Substitutions in a nanobody directed at the flagellar secretion chaperone FliS

The target was the flagellar secretion chaperone FliS from Leptospiraceae: MSLARKTGASAYNEYKANEISTVSQIKLIVMLFDGAIRFLGVAKDNMTPRKYDVVNANIIKTQDIITELLLSLNMEEGKEVANNLLSLYIYLKKRLLEANMRKDKAIIEECIKILGELKHSWEDLEKKEPQAPSQSAGSRPTGISITG

The starting nanobody, numbered sequentially rather than by an antibody scheme, was: QVQLQESGGGLVQAGGSLRLSCAASGRTFSISLVGWYRQAPGKEREFVATILRTDIMDYADSVKGRFTISRDNAKNTVYLQMNSLKPEDTAVYYCAALKRLLAFLGGFTPEDWDYWGQGTQVTVSS

Modelled complex:
Amino acid sequence: MSLARKTGASAYNEYKANEISTVSQIKLIVMLFDGAIRFLGVAKDNMTPRKYDVVNANIIKTQDIITELLLSLNMEEGKEVANNLLSLYIYLKKRLLEANMRKDKAIIEECIKILGELKHSWEDLEKKEPQAPSQSAGSRPTGISITG
Amino acid sequence: QVQLQESGGGLVQAGGSLRLSCAASGRTFSISLVGWYRQAPGKEREFVATILRTDIMDYADSVKGRFTISRDNAKNTVYLQMNSLKPEDTAVYYCAALKRLLAFLGGFTPEDWDYWGQGTQVTVSS
């Protein structure tokens, strides 16, 4: 990486951002998915009548994360991908509600799997984040994690 | 519109503590995340910490373990608890807010944030 190529105020800002830790939107999204998976893991591991308050709290925390992801969708720019994600997030919220009502660990495992696939897709984008070239067809192998 | 007002800055000895506040008013329900930046004299604004509406948090490496970000939703206020302060923490501290987390690419620079406060001075003497 040539720091000299980024002369000027904007280039200097970018250099300092790379050297001085900056917040990455993709990193924050990956952290949201990771948090959701961890909360569901806690709910799954505590699925006994004495701990249903723990289950409830962690499913609600996961629901809040999914709501944040849903509210952050850009339906105009995202078009078909945003619509697919919206449908998937709504599905997850419905399944998690049913998991909480029925105390059904298998539904939680289903949701963890789906969230893990989404997290992995975003992690792939994170690895390509540094000055990513044009994000052409080679960067995404279709929306398999969305439709899958 | 959202307005942000920082407070809690001041002069403190090295090793000391301060708690900064960022009070938000206006359409605060539209805010996805709040962050803290700081700017030392002659330097550019640098990221310090951020907290999402979901209470997920991230920190710059230089402050991890010493600073803690938190939120009081009833007061629409985000706090930055700064412990074990060092002279190199001396800066004007700014809070910033972003309406939507989602971007398909890139990281946050100061130009990406939707709203900024006026700043509060923190001075750490040796």

All structures and substitution effects described here were computed, and none was measured experimentally.

Variant 1. The starting nanobody, the first parent sequence, received p.Ser32Met, p.Ala103Gln and p.Phe104Asn. Ser32 had hydrogen-bonded to FliS Glu68, Ala103 had grazed FliS Gln25, and Phe104 had lacked a stable partner. The combination was predicted to be deleterious and was not kept. No reliable binding geometry emerged, so loss of the serine hydrogen bond was only one possible cause.

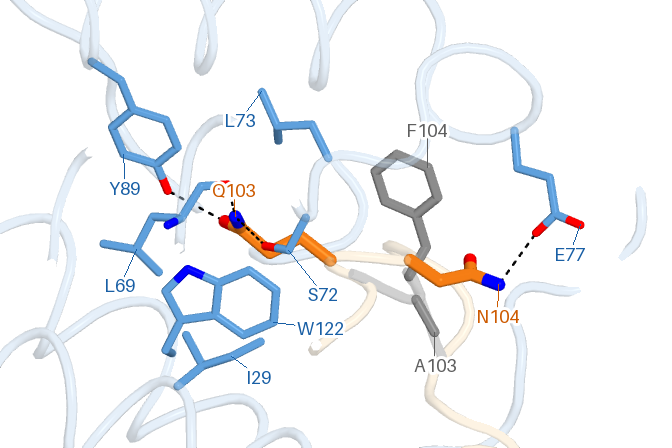
Substitutions p.Ala103Gln and p.Phe104Asn near FliS Ile29, Ser72 and Trp122, with old side chains gray, new ones orange and target residues blue. Throughout, dashed lines are the polar contacts of just the one model drawn; a bond that most other predictions lack is treated as absent in the text.

Variant 2. The substitutions were p.Arg53Ser and p.Ala103Gly. Arg53 had lain against FliS Glu68 in a salt bridge, while Ala103 had brushed FliS Gln25. The predicted effect was negative. The nanobody could not be placed with confidence, and either the lost charge pair or a more flexible CDR3 may have contributed.

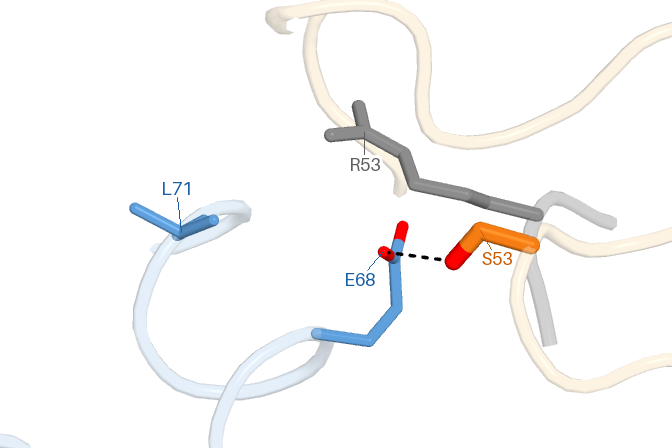
Substitution p.Arg53Ser beside FliS Glu68 and Leu71.

Variant 3. Here p.Arg53Ser accompanied p.Thr54Val and p.Phe108Arg. Beside the Arg53 salt bridge, Thr54 had contacted FliS Leu32, Ile65 and Glu68. Phe108 had rested on FliS Val23, Gln25 and Leu28, with a backbone hydrogen bond to Val23. By the model, this variant was much less likely to bind. Its placement was uncertain, but a charge on the largely nonpolar Val23 and Leu28 surface plausibly compounded the loss of the salt bridge.

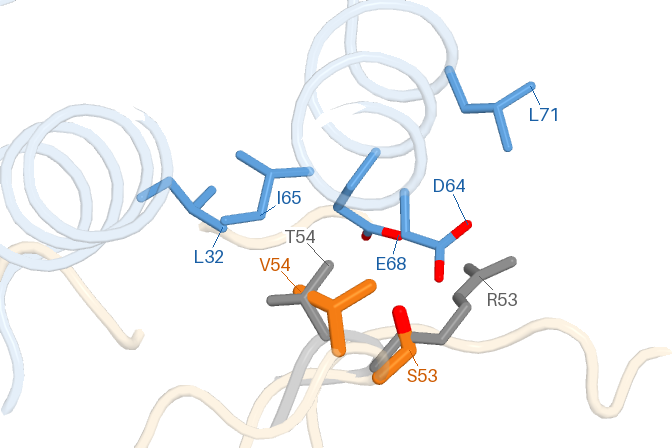
Substitutions p.Thr54Val and p.Arg53Ser, superimposed on the parent pose, with FliS Leu32, Ile65 and Glu68.

Variant 4. This variant combined p.Leu33Trp, p.Arg100Leu and p.Leu102Ser. Leu33 had lightly contacted FliS Leu28, and Arg100 had skimmed FliS Gln25 and Leu71 to Asn74. Leu102 had nestled against FliS Ser72, Leu73 and Trp122. The set was predicted to destabilize the complex severely. Without a dependable structure, the cost could not be assigned to any one substitution.

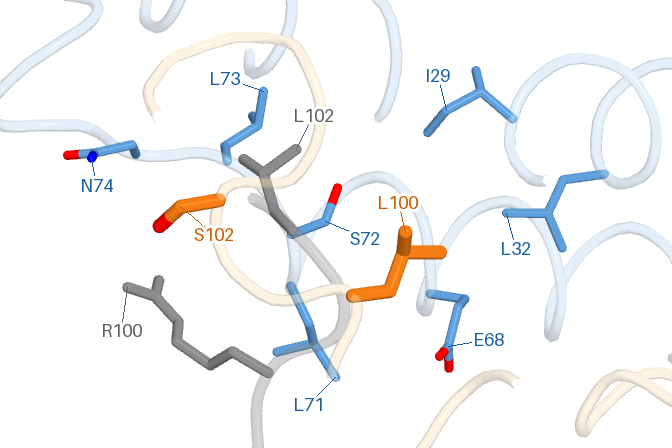
Substitutions p.Leu102Ser and p.Arg100Leu near FliS Leu71, Ser72, Leu73 and Asn74.

Variant 5. The pair p.Leu102Asp and p.Gly107Lys replaced the leucine lying on FliS Ser72, Leu73 and Trp122 and a glycine that had just reached FliS Val23 to Gln25 and Glu129. The predicted effect was strongly positive, and this became the parent sequence. In a shifted pose, Asp102 hydrogen-bonded to FliS Asn74 and, through its backbone, to Gln25, while Lys107 leaned on FliS Ser24. Ala103 gained a backbone hydrogen bond with FliS Ser72 and took over packing against FliS Ile29 from Leu101, which also lost its bond to Gln25. The gain probably reflected this reseating of CDR3, although neither substitution was tested alone.

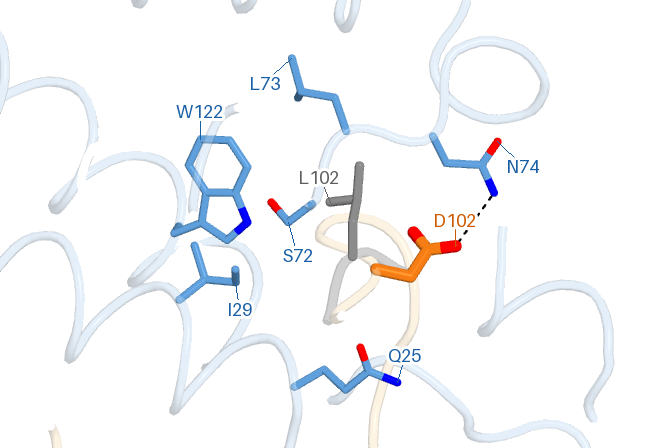
Substitution p.Leu102Asp among FliS Gln25, Ser72, Asn74 and Trp122.

Variant 6. The single substitution p.Thr109Val altered a residue with no persistent target contact. It was predicted to be neutral and was not retained. Although the pose moved, valine likewise found no partner, suggesting that the hydroxyl mattered little.

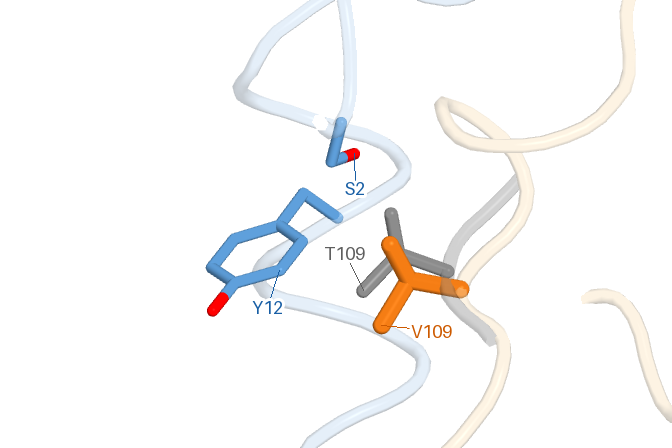
Substitution p.Thr109Val with FliS Ser2 and Tyr12, the parent overlaid on the new pose.

Variant 7. In the parent sequence, Arg100 lay against FliS Leu71 and hydrogen-bonded to its backbone. The substitution p.Arg100Tyr was predicted to be highly deleterious. No trustworthy arrangement was obtained, but a rigid ring probably could not reproduce the reach and hydrogen bonding of arginine.

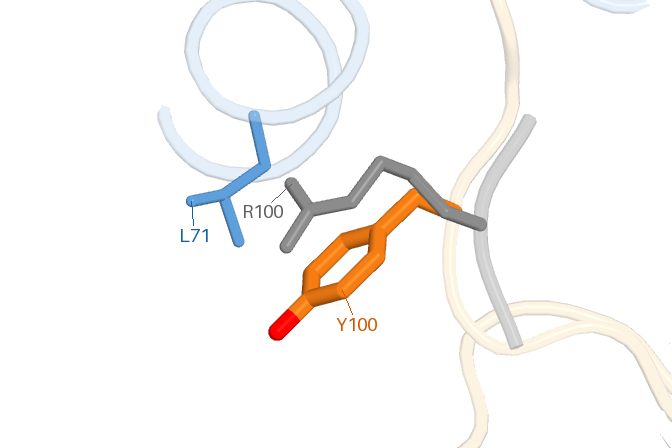
Substitution p.Arg100Tyr next to FliS Leu71.

Variant 8. The substitutions were p.Met57Thr, p.Leu105Gly and p.Phe108Tyr. Met57 had made marginal contact with FliS Met31, as had Leu105 with FliS Gln25 and Ile26, whereas Phe108 had sat on FliS Val23, Gln25 and Leu28. Together they were predicted to stabilize the complex, and all were carried forward. Tyr108 kept the backbone bond with FliS Val23 and hydrogen-bonded to Gln25, but lost packing against Val23 and Leu28. Thr57 and Gly105 stayed peripheral. As the pose shifted, framework Tyr37 and Phe47 formed hydrogen bonds to the backbone of FliS Ser21 and Ile20, respectively, so the benefit may have been indirect.

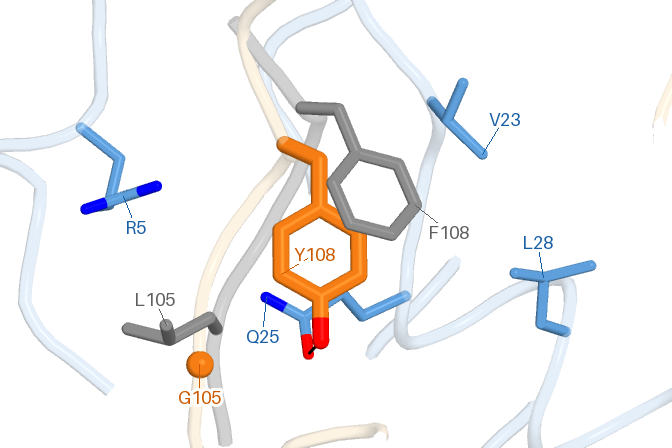
Substitutions p.Phe108Tyr and p.Leu105Gly with FliS Val23, Gln25 and Leu28.

Variant 9. The new parent sequence received p.Arg53Trp, p.Phe104Tyr and p.Lys107Tyr. Arg53 had paired with FliS Glu68, and Lys107 had lain along FliS Thr22 to Ser24 and Glu129. Phe104 by now occupied a patch formed by FliS Leu73, Asn74, Gly78, Val81, Ala82 and Leu85. A large negative effect was predicted. The binding mode was unresolved; removing positive charges near glutamates and adding a hydroxyl to a mostly nonpolar patch were both plausible causes.

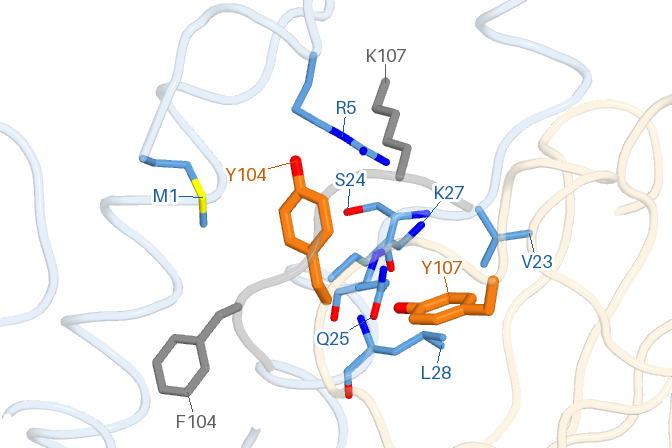
Substitutions p.Phe104Tyr and p.Lys107Tyr, superimposed on the parent pose, with FliS Val23, Ser24 and Gln25.

Variant 10. This variant carried p.Asp58Asn, p.Phe104Tyr and p.Pro110Ala. Asp58 had formed a salt bridge with FliS Lys27 and touched Met31, Phe104 had covered the FliS Leu73 to Leu85 patch, and Pro110 had met FliS Ser21. The model rated it less likely to bind. Asn58 kept the Met31 contact but offered Lys27 a hydrogen bond without a charge, Tyr104 left the patch for FliS Ile144, and Ala110 disengaged. The lost salt bridge and vacated patch were the likeliest costs.

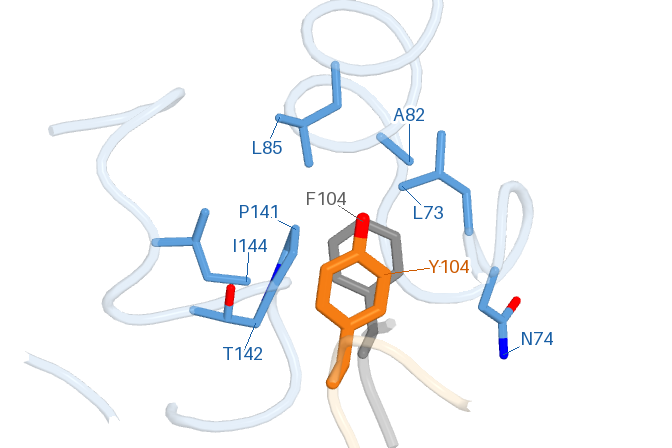
Substitution p.Phe104Tyr with FliS Leu73, Ala82, Leu85 and Ile144.

Variant 11. The substitutions p.Arg53His, p.Phe104Gly and p.Gly105Lys replaced the partner of FliS Glu68, the ring on the nonpolar patch and a glycine grazing FliS Gln25. They were predicted to be strongly deleterious. In an altered pose, His53 hydrogen-bonded to FliS Glu68, Gly104 made no lasting contact, and Lys105 remained marginal. Losing both the ring and the salt bridge probably explained the decline.

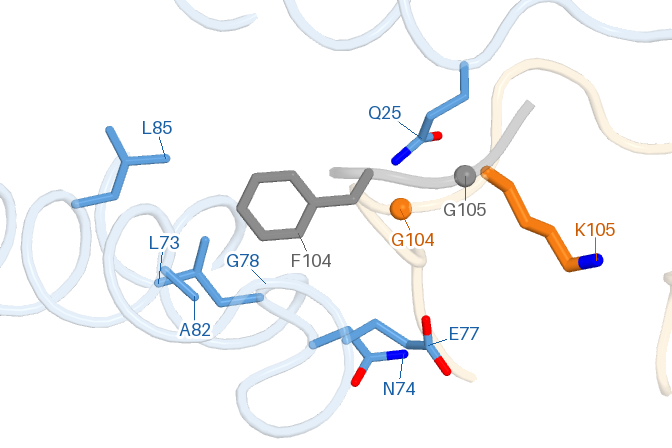
Substitutions p.Phe104Gly and p.Gly105Lys near FliS Gln25, Leu73, Ala82 and Leu85.

Variant 12. CDR3 received p.Leu101His, p.Ala103Leu and p.Gly106Tyr. Leu101 had loosely bordered FliS residues including Leu28, Ile29 and Leu32. Ala103 had sat against FliS Ser72 with a backbone hydrogen bond, and the Gly106 backbone had bonded to FliS Gln25. Severe destabilization of the complex was predicted. No pose was well supported, but the bulkier residues may have kept the loop backbone from approaching the target.

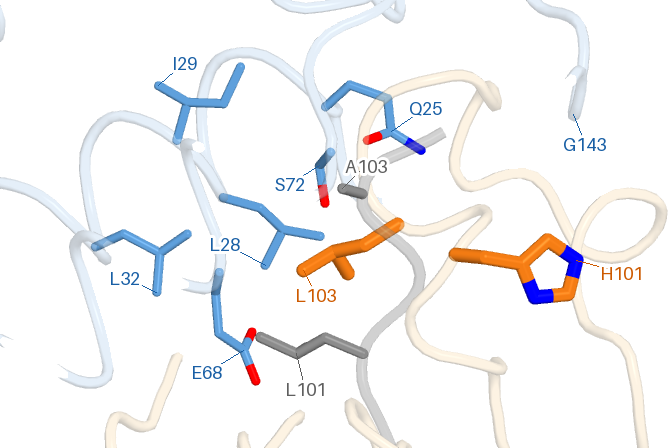
Substitutions p.Ala103Leu and p.Leu101His among FliS Gln25, Leu28, Ile29 and Ser72.

Variant 13. The pair p.Thr50Phe and p.Tyr108Asn changed a threonine just reaching FliS Leu28 and the tyrosine bonded to FliS Val23 and Gln25. Binding became far less likely, by the model. Phe50 contacted FliS Val23, Leu28 and Met31, and Asn108 preserved the tyrosine's interactions, so local contacts did not explain the result. The pose shifted, separating Tyr37 from FliS Ser21 and Phe104 from FliS Leu85, perhaps through added bulk at position 50 or the missing ring at 108.

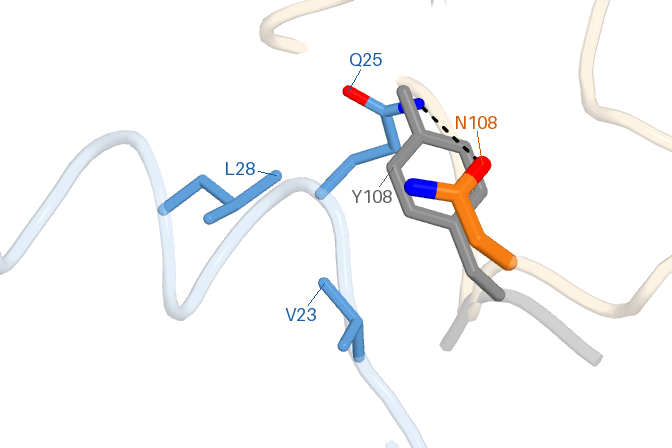
Substitution p.Tyr108Asn beside FliS Val23, Gln25 and Leu28.

Variant 14. Alone, p.Tyr108Phe removed the hydroxyl from the residue bonded to FliS Val23 and Gln25. This reversion was predicted to be beneficial and gave the next parent sequence. Phe108 lost the hydrogen bond to Gln25 but kept the backbone bond and regained packing against Val23, while Ala103 reached FliS Trp122. Nonpolar packing apparently outweighed the hydrogen bond, implying that variant 8 owed its gain to p.Met57Thr, p.Leu105Gly or both.

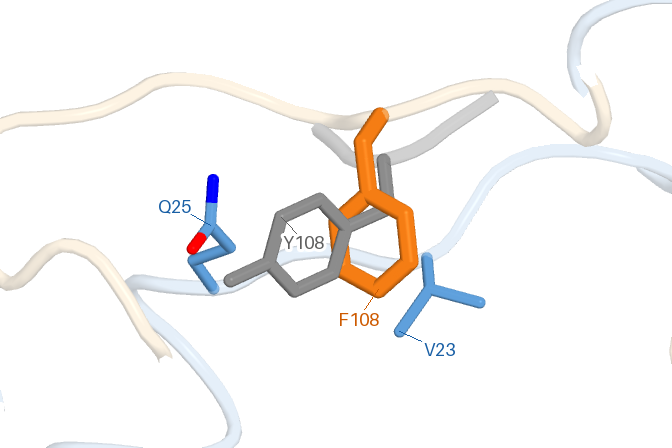
Substitution p.Tyr108Phe with FliS Val23 and Gln25.

Variant 15. The substitution p.Pro110Gln replaced a proline resting on FliS Ser21. Its predicted effect was negligible, and the parent sequence stood. Gln110 had no stable partner, and framework Tyr37, Glu44 and Glu46 lost interactions as the pose moved. New CDR3 interactions with FliS Gln25, Leu28 and Trp122 may have compensated.

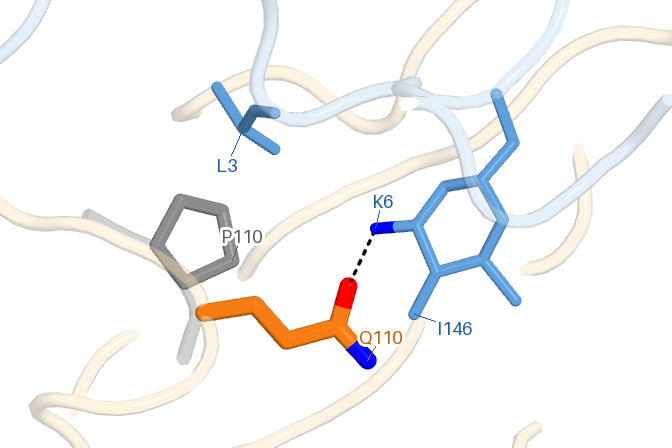
Substitution p.Pro110Gln with FliS Leu3, Lys6 and Ile146, the parent overlaid on the new pose.

Variant 14 ranked best overall. It differed from the start by p.Met57Thr, p.Leu102Asp, p.Leu105Gly and p.Gly107Lys, had a confidently modelled interface, and was predicted to be far more likely to bind. Its sequence was: QVQLQESGGGLVQAGGSLRLSCAASGRTFSISLVGWYRQAPGKEREFVATILRTDITDYADSVKGRFTISRDNAKNTVYLQMNSLKPEDTAVYYCAALKRLDAFGGKFTPEDWDYWGQGTQVTVSS

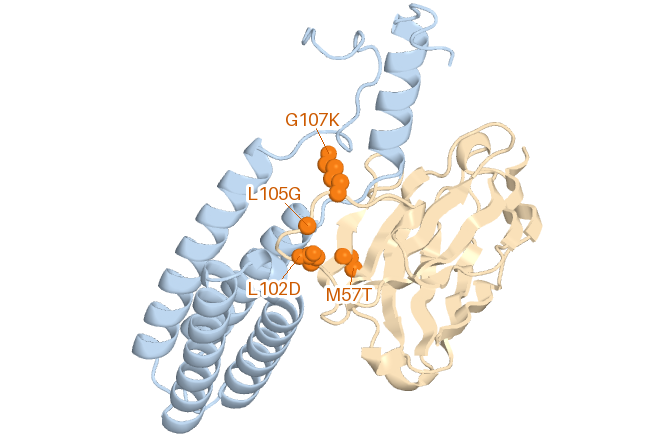
The final complex, with FliS pale blue, the nanobody pale orange and side chains differing from the start as orange spheres.

Overall, the predictions favored complementary charges flanking nonpolar packing in CDR2: Arg53 faced FliS Glu68 and Asp58 faced FliS Lys27, while Leu52, Thr54 and Ile56 covered FliS Leu28, Met31, Leu32 and Ile65. In CDR3, single substitutions supported arginine over tyrosine at position 100, against FliS Leu71, and phenylalanine over tyrosine at 108, against FliS Val23. Combined substitutions pointed less directly to Asp102 near FliS Asn74, Lys107 along FliS Thr22 to Ser24, Phe104 on the nonpolar patch, and small residues at 103 and 106 that permit backbone hydrogen bonds. Positions 109 and 110 tolerated the single substitutions tested. The predictions disfavored variants that removed either salt bridge, replaced Phe104, dropped the ring at 108, or added bulk at 50, 103 or 106.